Substitutions in a minibinder against an addiction module antitoxin

The starting design was a 69-residue, three-helix minibinder modelled against a largely helical surface of an addiction module antitoxin from Pseudomonadota.

Target sequence, possibly a single domain: MSVRLSKPDLDSLTGVDEVISRGDRTAYLGLIQRIIADPWGETAETVIKLYRRRVETDDPEFHAAPQYEAAYRLVQALRELR

Starting design: NRRRRRAILIAIVLVVAALLAGDDEEFEEEFEEFLEQLLEIMENPDDEEQVEQIQRLLQRFVEKVAEHQ

Predicted starting complex, target first:
């Protein structure tokens, strides 16, 4: 029996932030899959809120992780083309 | 401008796919196949379903990468 330390909540700012900043490829894959499946869903909305909040705080750790912008831009592009 | 927004989607999809593939040689062949298929979709710029095709292509690539985890 194995126990994981945590299971990120992809409908919360903290959970999405953990996936993008500290998650492995599998966690980021899961985030991207959710965005593609429902660009207007809670996960996609959370990505937008997280990115906007991080841009406003000008956090150096945020600017070093292209995964934040890539997820945000994907949501924007999918929403704007639909 | 629909053509400009479509070009933006393609660029973002490429960036996301590259991030998911990383510099891992296990996924190099899958990424090359992804690129070939994307280029084929781009050959028909007037296709109404091009956006949907790109979305499905990215989904399939994501699934292939997940299977190698």
């Amino acid at each position: 029996m194995s126990v994981r330390l945590s299971k990120p909540d992809l409908d919360s700012l903290t959970g999405v932030d953990e996936v993008i900043s500290r998650g492995d490829r599998t966690a980021y894959l899961g985030l991207i899959q959710r965005i593609i499946a429902d660009p207007w869903g809670e996960t996609a909305e959370t990505v937008i809120k997280l990115y906007r909040r991080r841009v406003e705080t000008d956090d150096p750790e945020f600017h070093a992780a292209p995964q934040y912008e890539a997820a945000y831009r994907l949501v924007q592009a999918l929403r704007e083309l639909r | 401008n629909r053509r400009r927004r479509r070009a933006i989607l393609i660029a973002i999809v490429l960036v996301v796919a590259a991030l998911l593939a990383g510099d891992d040689e296990e996924f190099e062949e899958e990424f090359e196949e992804f690129l070939e298929q994307l280029l084929e979709i781009m050959e028909n710029p007037d296709d109404e379903e091009q956006v949907e095709q790109i979305q499905r292509l990215l989904q399939r690539f994501v699934e292939k990468v997940a299977e190698h985890q």

Binder helix 1 laid L9, I12, V16 and L20 along a strip running from target L81 past L74 and A70 to Y28 and L29. Helix 3 set V51, Q55, L58, V62 and V65 against target L81, L78, I36, Q33 and L29, while binder D24 formed a salt bridge with target R25. All structures and effects on binding were computational predictions, not measurements.

1. The variant R6M, L9M, L20A was predicted to diminish binding, and the starting design remained the running best. Binder L9 had rested on target A77 and L81, and L20 on target Y28 and L29, whereas R6 was peripheral. Alanine may have removed useful hydrophobic surface, but the variant could not be placed reliably.

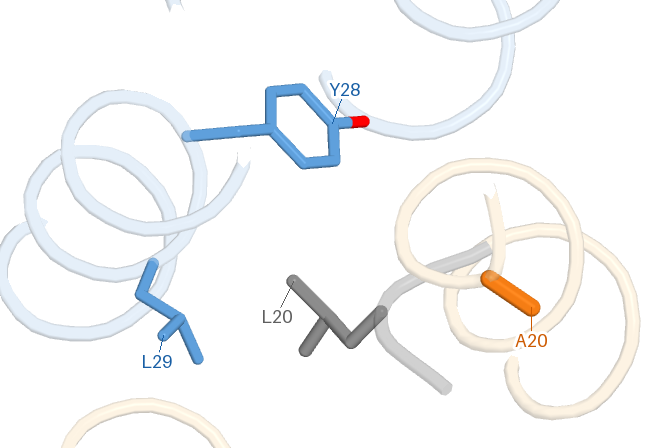
L20A overlaid on the earlier pose near target Y28 and L29, with the old side chain gray, the new one orange and target residues blue. Throughout, dashed lines are the polar contacts of just the one model drawn; the discussion ignores those that don't recur across predictions.

2. D24T, V51A and V62L left predicted binding about the same and were not kept. Threonine lost the salt bridge to target R25, while A51 and L62 retained their predecessors' partners. The binder shifted, and helix 1 exchanged some contacts for others, possibly balancing losses with gains.

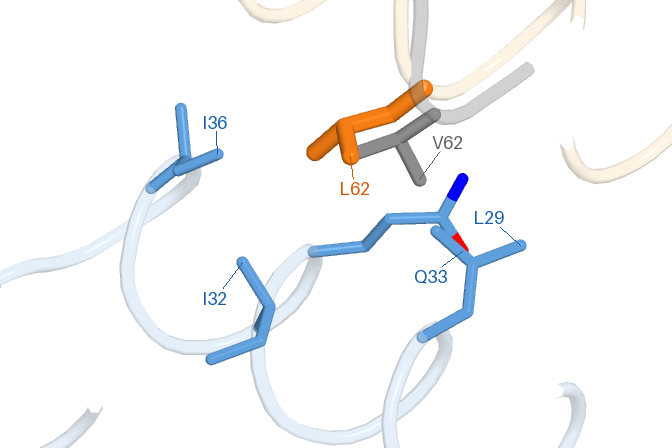
V62L beside target L29, I32, Q33 and I36.

3. L19Q, L20V and F27E were predicted to stabilize the complex and were carried forward. Q19 added a hydrogen bond and packing with target Y28, and V20 preserved the contacts of leucine. Where F27 had simply leaned on target R25, E27 formed a salt bridge. Polar partners plausibly suited the tyrosine and arginine, although no substitution was tested alone.

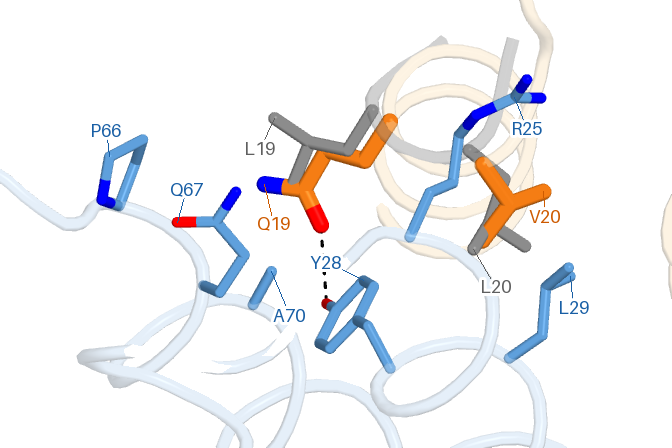
L19Q and L20V near target R25, Y28, L29 and Q67.

4. The combination E27D, E63Y, Q69H was computed to be unfavorable and was dropped. Aspartate, one methylene shorter than glutamate, lost the salt bridge to target R25, perhaps for lack of reach. H69 gave up glutamine's hydrogen bond to target T26 and its packing against target L29. Position 63 only grazed target Q33 with either side chain.

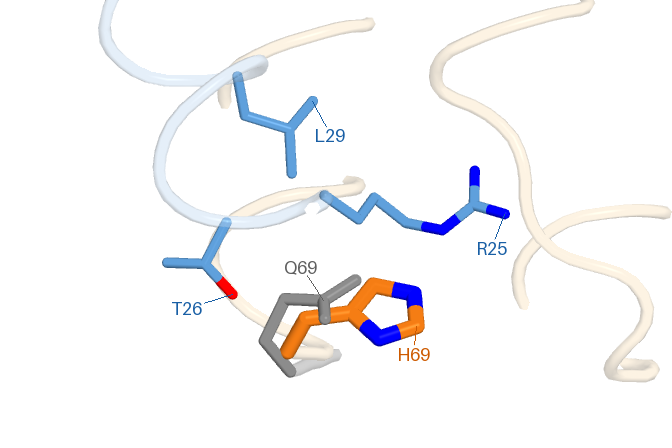
Q69H beside target R25, T26 and L29.

5. With L9M, Q55K and V62I, the design was inferior by the score to the running best. Each new side chain kept the old partners, and I62 also reached target I32, but binder L58 lost touch with target L74. These small differences did not clearly explain the result.

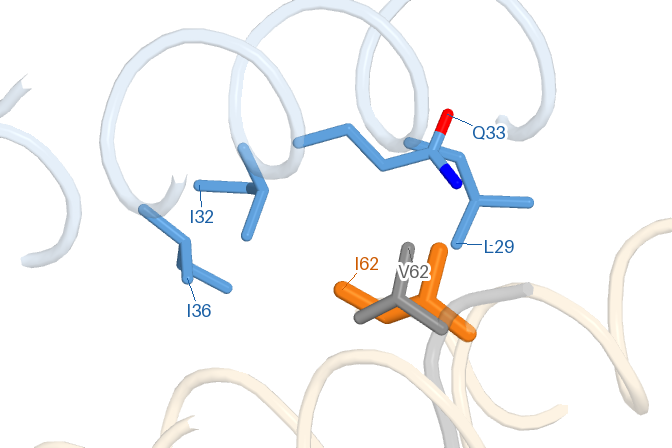
V62I among target L29, I32, Q33 and I36.

6. Q55I with L58W was predicted to destabilize the complex severely and was discarded. Binder Q55 had contacted target L78, and L58 had lain against target I36 and L74. Tryptophan may have been too bulky for that space, but no dependable pose emerged, and Q55I could also have contributed.

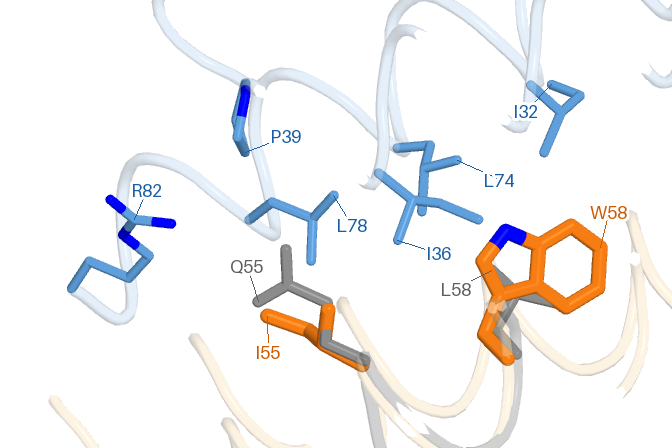
L58W and Q55I overlaid on the earlier pose near target I36, L74 and L78.

7. The pair L9Y and Q55N was predicted to diminish binding and was set aside. It put a large aromatic ring where leucine had met target A77 and L81, and shortened the side chain that had reached target L78. Either could have disturbed packing, though the variant's placement was too uncertain to tell.

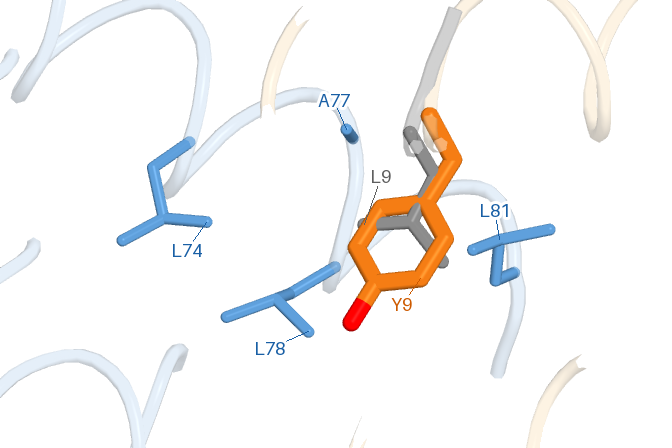
L9Y near target L74, A77, L78 and L81.

8. A11E and A66L were computed to be roughly neutral, leaving the running best unchanged. Position 11, previously without a stable partner, gained a salt bridge to target R73, and L66 packed against target L29, which alanine had only brushed. The added contacts brought no evident predicted benefit.

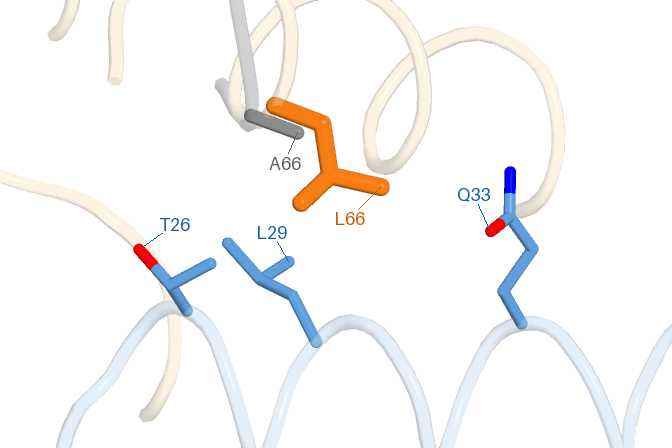
A66L beside target T26, L29 and Q33.

9. R5F, V13P and V62I together were inferior by the score and were not retained. F5 lost arginine's marginal contacts, P13 newly met target A70 and L74, and I62 again reached target I32. The binder shifted, pulling its I12 away from target R73 and L74. Proline, which lacks a backbone amide hydrogen, may have distorted helix 1.

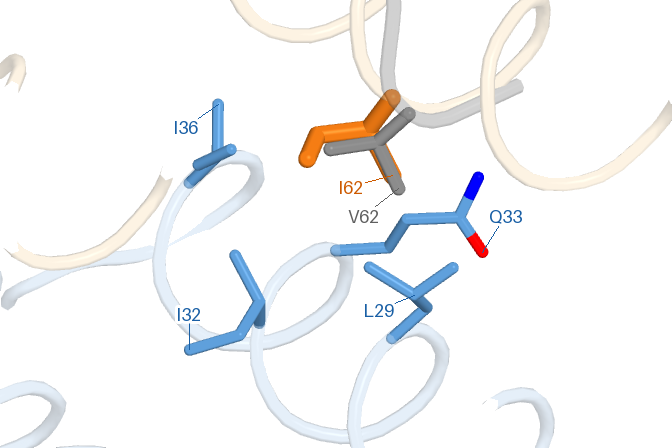
V62I with target L29, I32, Q33 and I36.

10. V51I plus A66E was computed to be strongly unfavorable and was rejected. Binder V51 had sat against target L81, and A66 at the edge of target L29. Extra bulk at the first site or a charge beside leucine at the second might have been responsible, but the model gave no trustworthy arrangement.

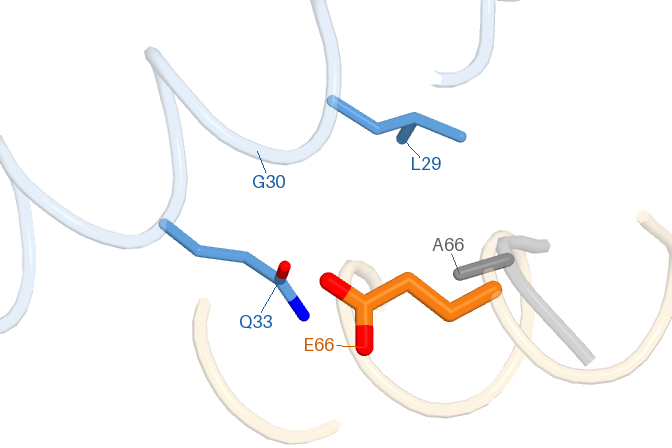
A66E overlaid on the earlier pose near target L29, G30 and Q33.

11. D23Q and Q59M were predicted to boost binding, giving a new running best. Q59 had touched only target I36, whereas the flexible, nonpolar methionine spread over target Q33, I36 and A37. Loop position 23 had no lasting contact before or after, making M59 the likelier contributor, although removal of the aspartate's charge could also have mattered.

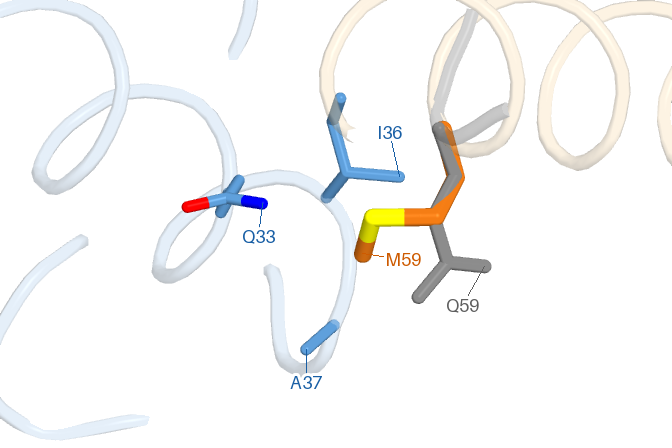
Q59M beside target Q33, I36 and A37.

12. The variant R5V, E27M, V62E was predicted to destabilize the complex and was not adopted. The binder sat differently, losing the R5 contact with target L81, the E27 salt bridge to target R25 and the V62 packing against target L29 and Q33. A carboxylate at position 62 was probably costly to bury in that largely nonpolar patch.

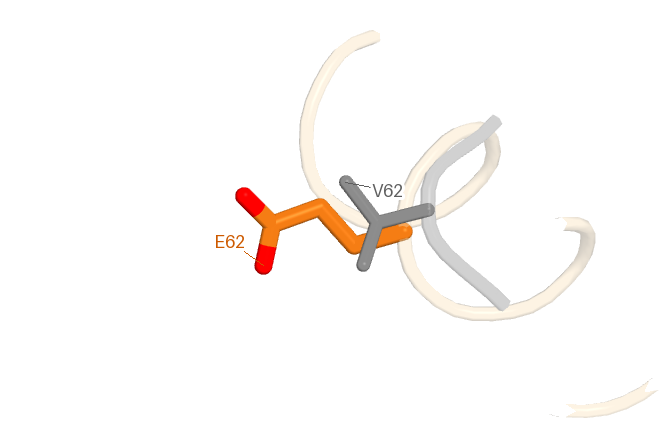
V62E, with the earlier binder overlaid on the new pose.

13. V51A, I54V and V62I were predicted to boost binding greatly and entered the running best. A51 still touched target L81 and R82, V54 newly engaged target L81, and position 62 exchanged target L29 for I32 and I36 while keeping Q33. Smaller residues at 51 and 54 may have let helix 3 settle and accommodate isoleucine. V62I had appeared in unfavorable variants and V51A in a neutral one, so any benefit from them seemed to depend on the accompanying residues.

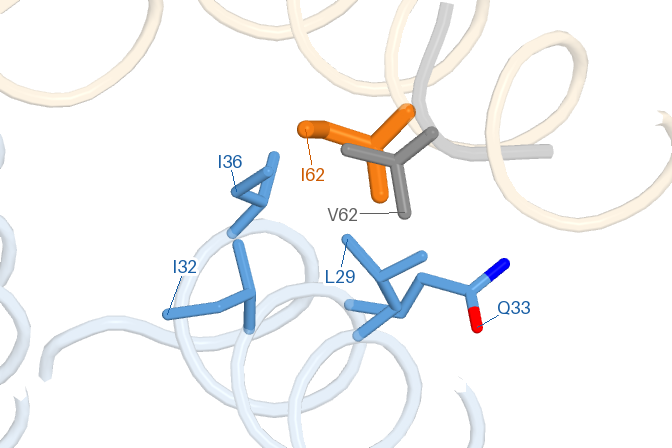
V62I against target L29, I32, Q33 and I36.

14. V15L with Q69M was far inferior by the score and was dropped. Leucine lost the contact V15 had made with target A70. Methionine lay across target R25, T26 and L29 but lacked glutamine's hydrogen bond to R25, and binder A66 parted from target L29. Broader packing at the terminus apparently did not offset these losses.

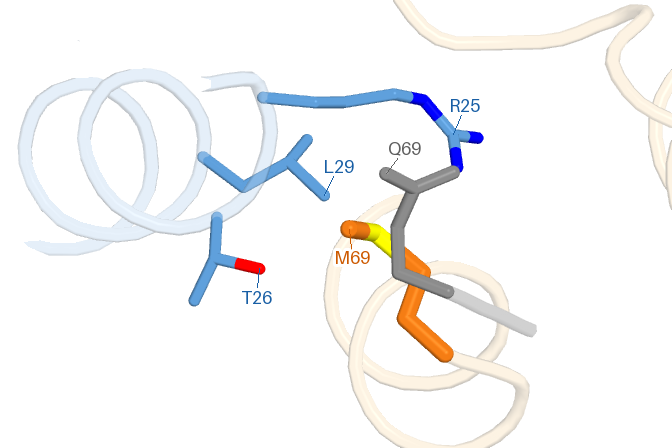
Q69M near target R25, T26 and L29.

15. L9I, R60K and E63N made little difference to predicted binding and were not carried forward. Isoleucine preserved the contact with target L81, position 60 stayed out of the interface, and N63 turned a glancing contact with target Q33 into a hydrogen bond. Position 9 thus appeared to tolerate a similarly sized aliphatic residue.

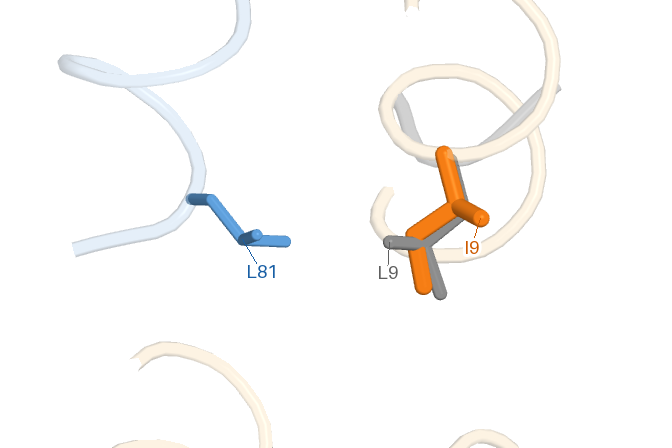
L9I beside target L81.

16. L58A and I62V were predicted to diminish binding sharply, so the running best stood. Both smaller residues still touched target I36, and V62 even added target L29, but binder Q69 lost its hydrogen bond to target R25. The reduced side-chain volume probably filled the hydrophobic interface less well, despite the similar partners.

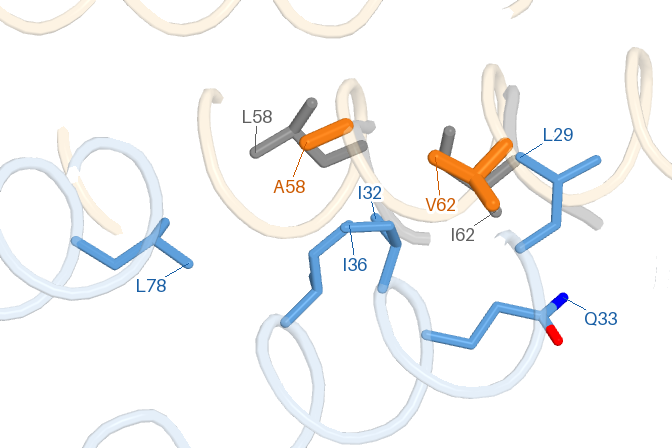
I62V and L58A near target L29, I32, Q33, I36 and L78.

17. The set A51N, V54I, Q55E was computed to be highly unfavorable and was discarded. In the running best, A51 and V54 lay against target L81, and Q55 hydrogen-bonded to target R82 and the backbone of target I36. Glutamate cannot donate a hydrogen bond to a backbone carbonyl, and the larger neighbors may have crowded target L81. Without a reliable pose, both explanations remained tentative.

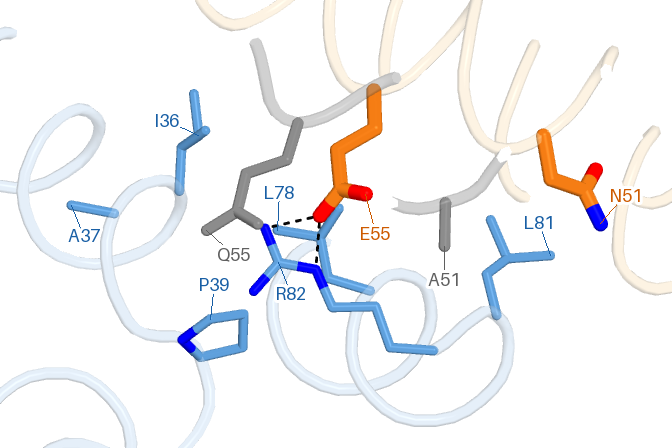
Q55E and A51N near target I36, L78, L81 and R82.

The best design overall was variant 13, which carried L19Q, L20V, D23Q, F27E, V51A, I54V, Q59M and V62I. It was far superior to the start by the score, and its interface was predicted with confidence.

Final design: NRRRRRAILIAIVLVVAAQVAGQDEEEEEEFEEFLEQLLEIMENPDDEEQAEQVQRLLMRFIEKVAEHQ

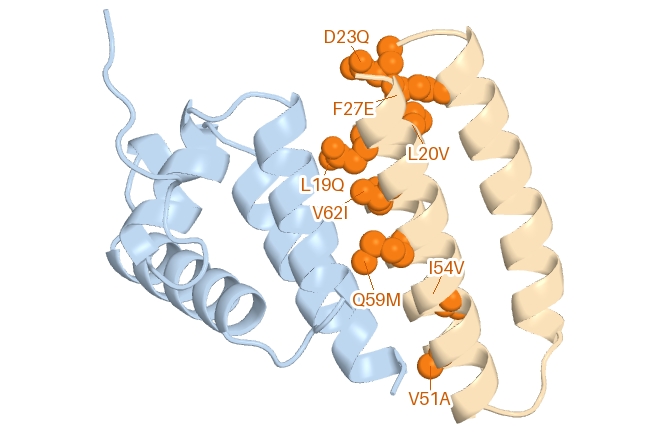
The final complex, with the target pale blue, the binder pale orange and side chains that differ from the start as orange spheres.

The predictions favored a binder that covered target L29, I32, Q33, I36 and A37 with nonpolar side chains from helix 3: L58, M59 and I62, followed by V65 and A66. Around target A77 and L81, they favored aliphatic I8, L9 and I12 from helix 1 beside compact A51 and V54, with binder V15 farther along on target A70. Polar residues secured the edges. Binder E27 and Q69 engaged target R25, binder R4 paired with target E80, and the amide of binder Q55 linked target R82 and the I36 backbone.

Because substitutions always came in groups, the cautions were provisional. The predictions disfavored variants with a much larger or smaller residue at binder position 58, glutamate at 62 or 66, methionine or tyrosine at 9, proline within helix 1, or any tested replacement of E27, Q55 or Q69. Extra polar contacts from positions 11 and 63 came with no clear predicted gain.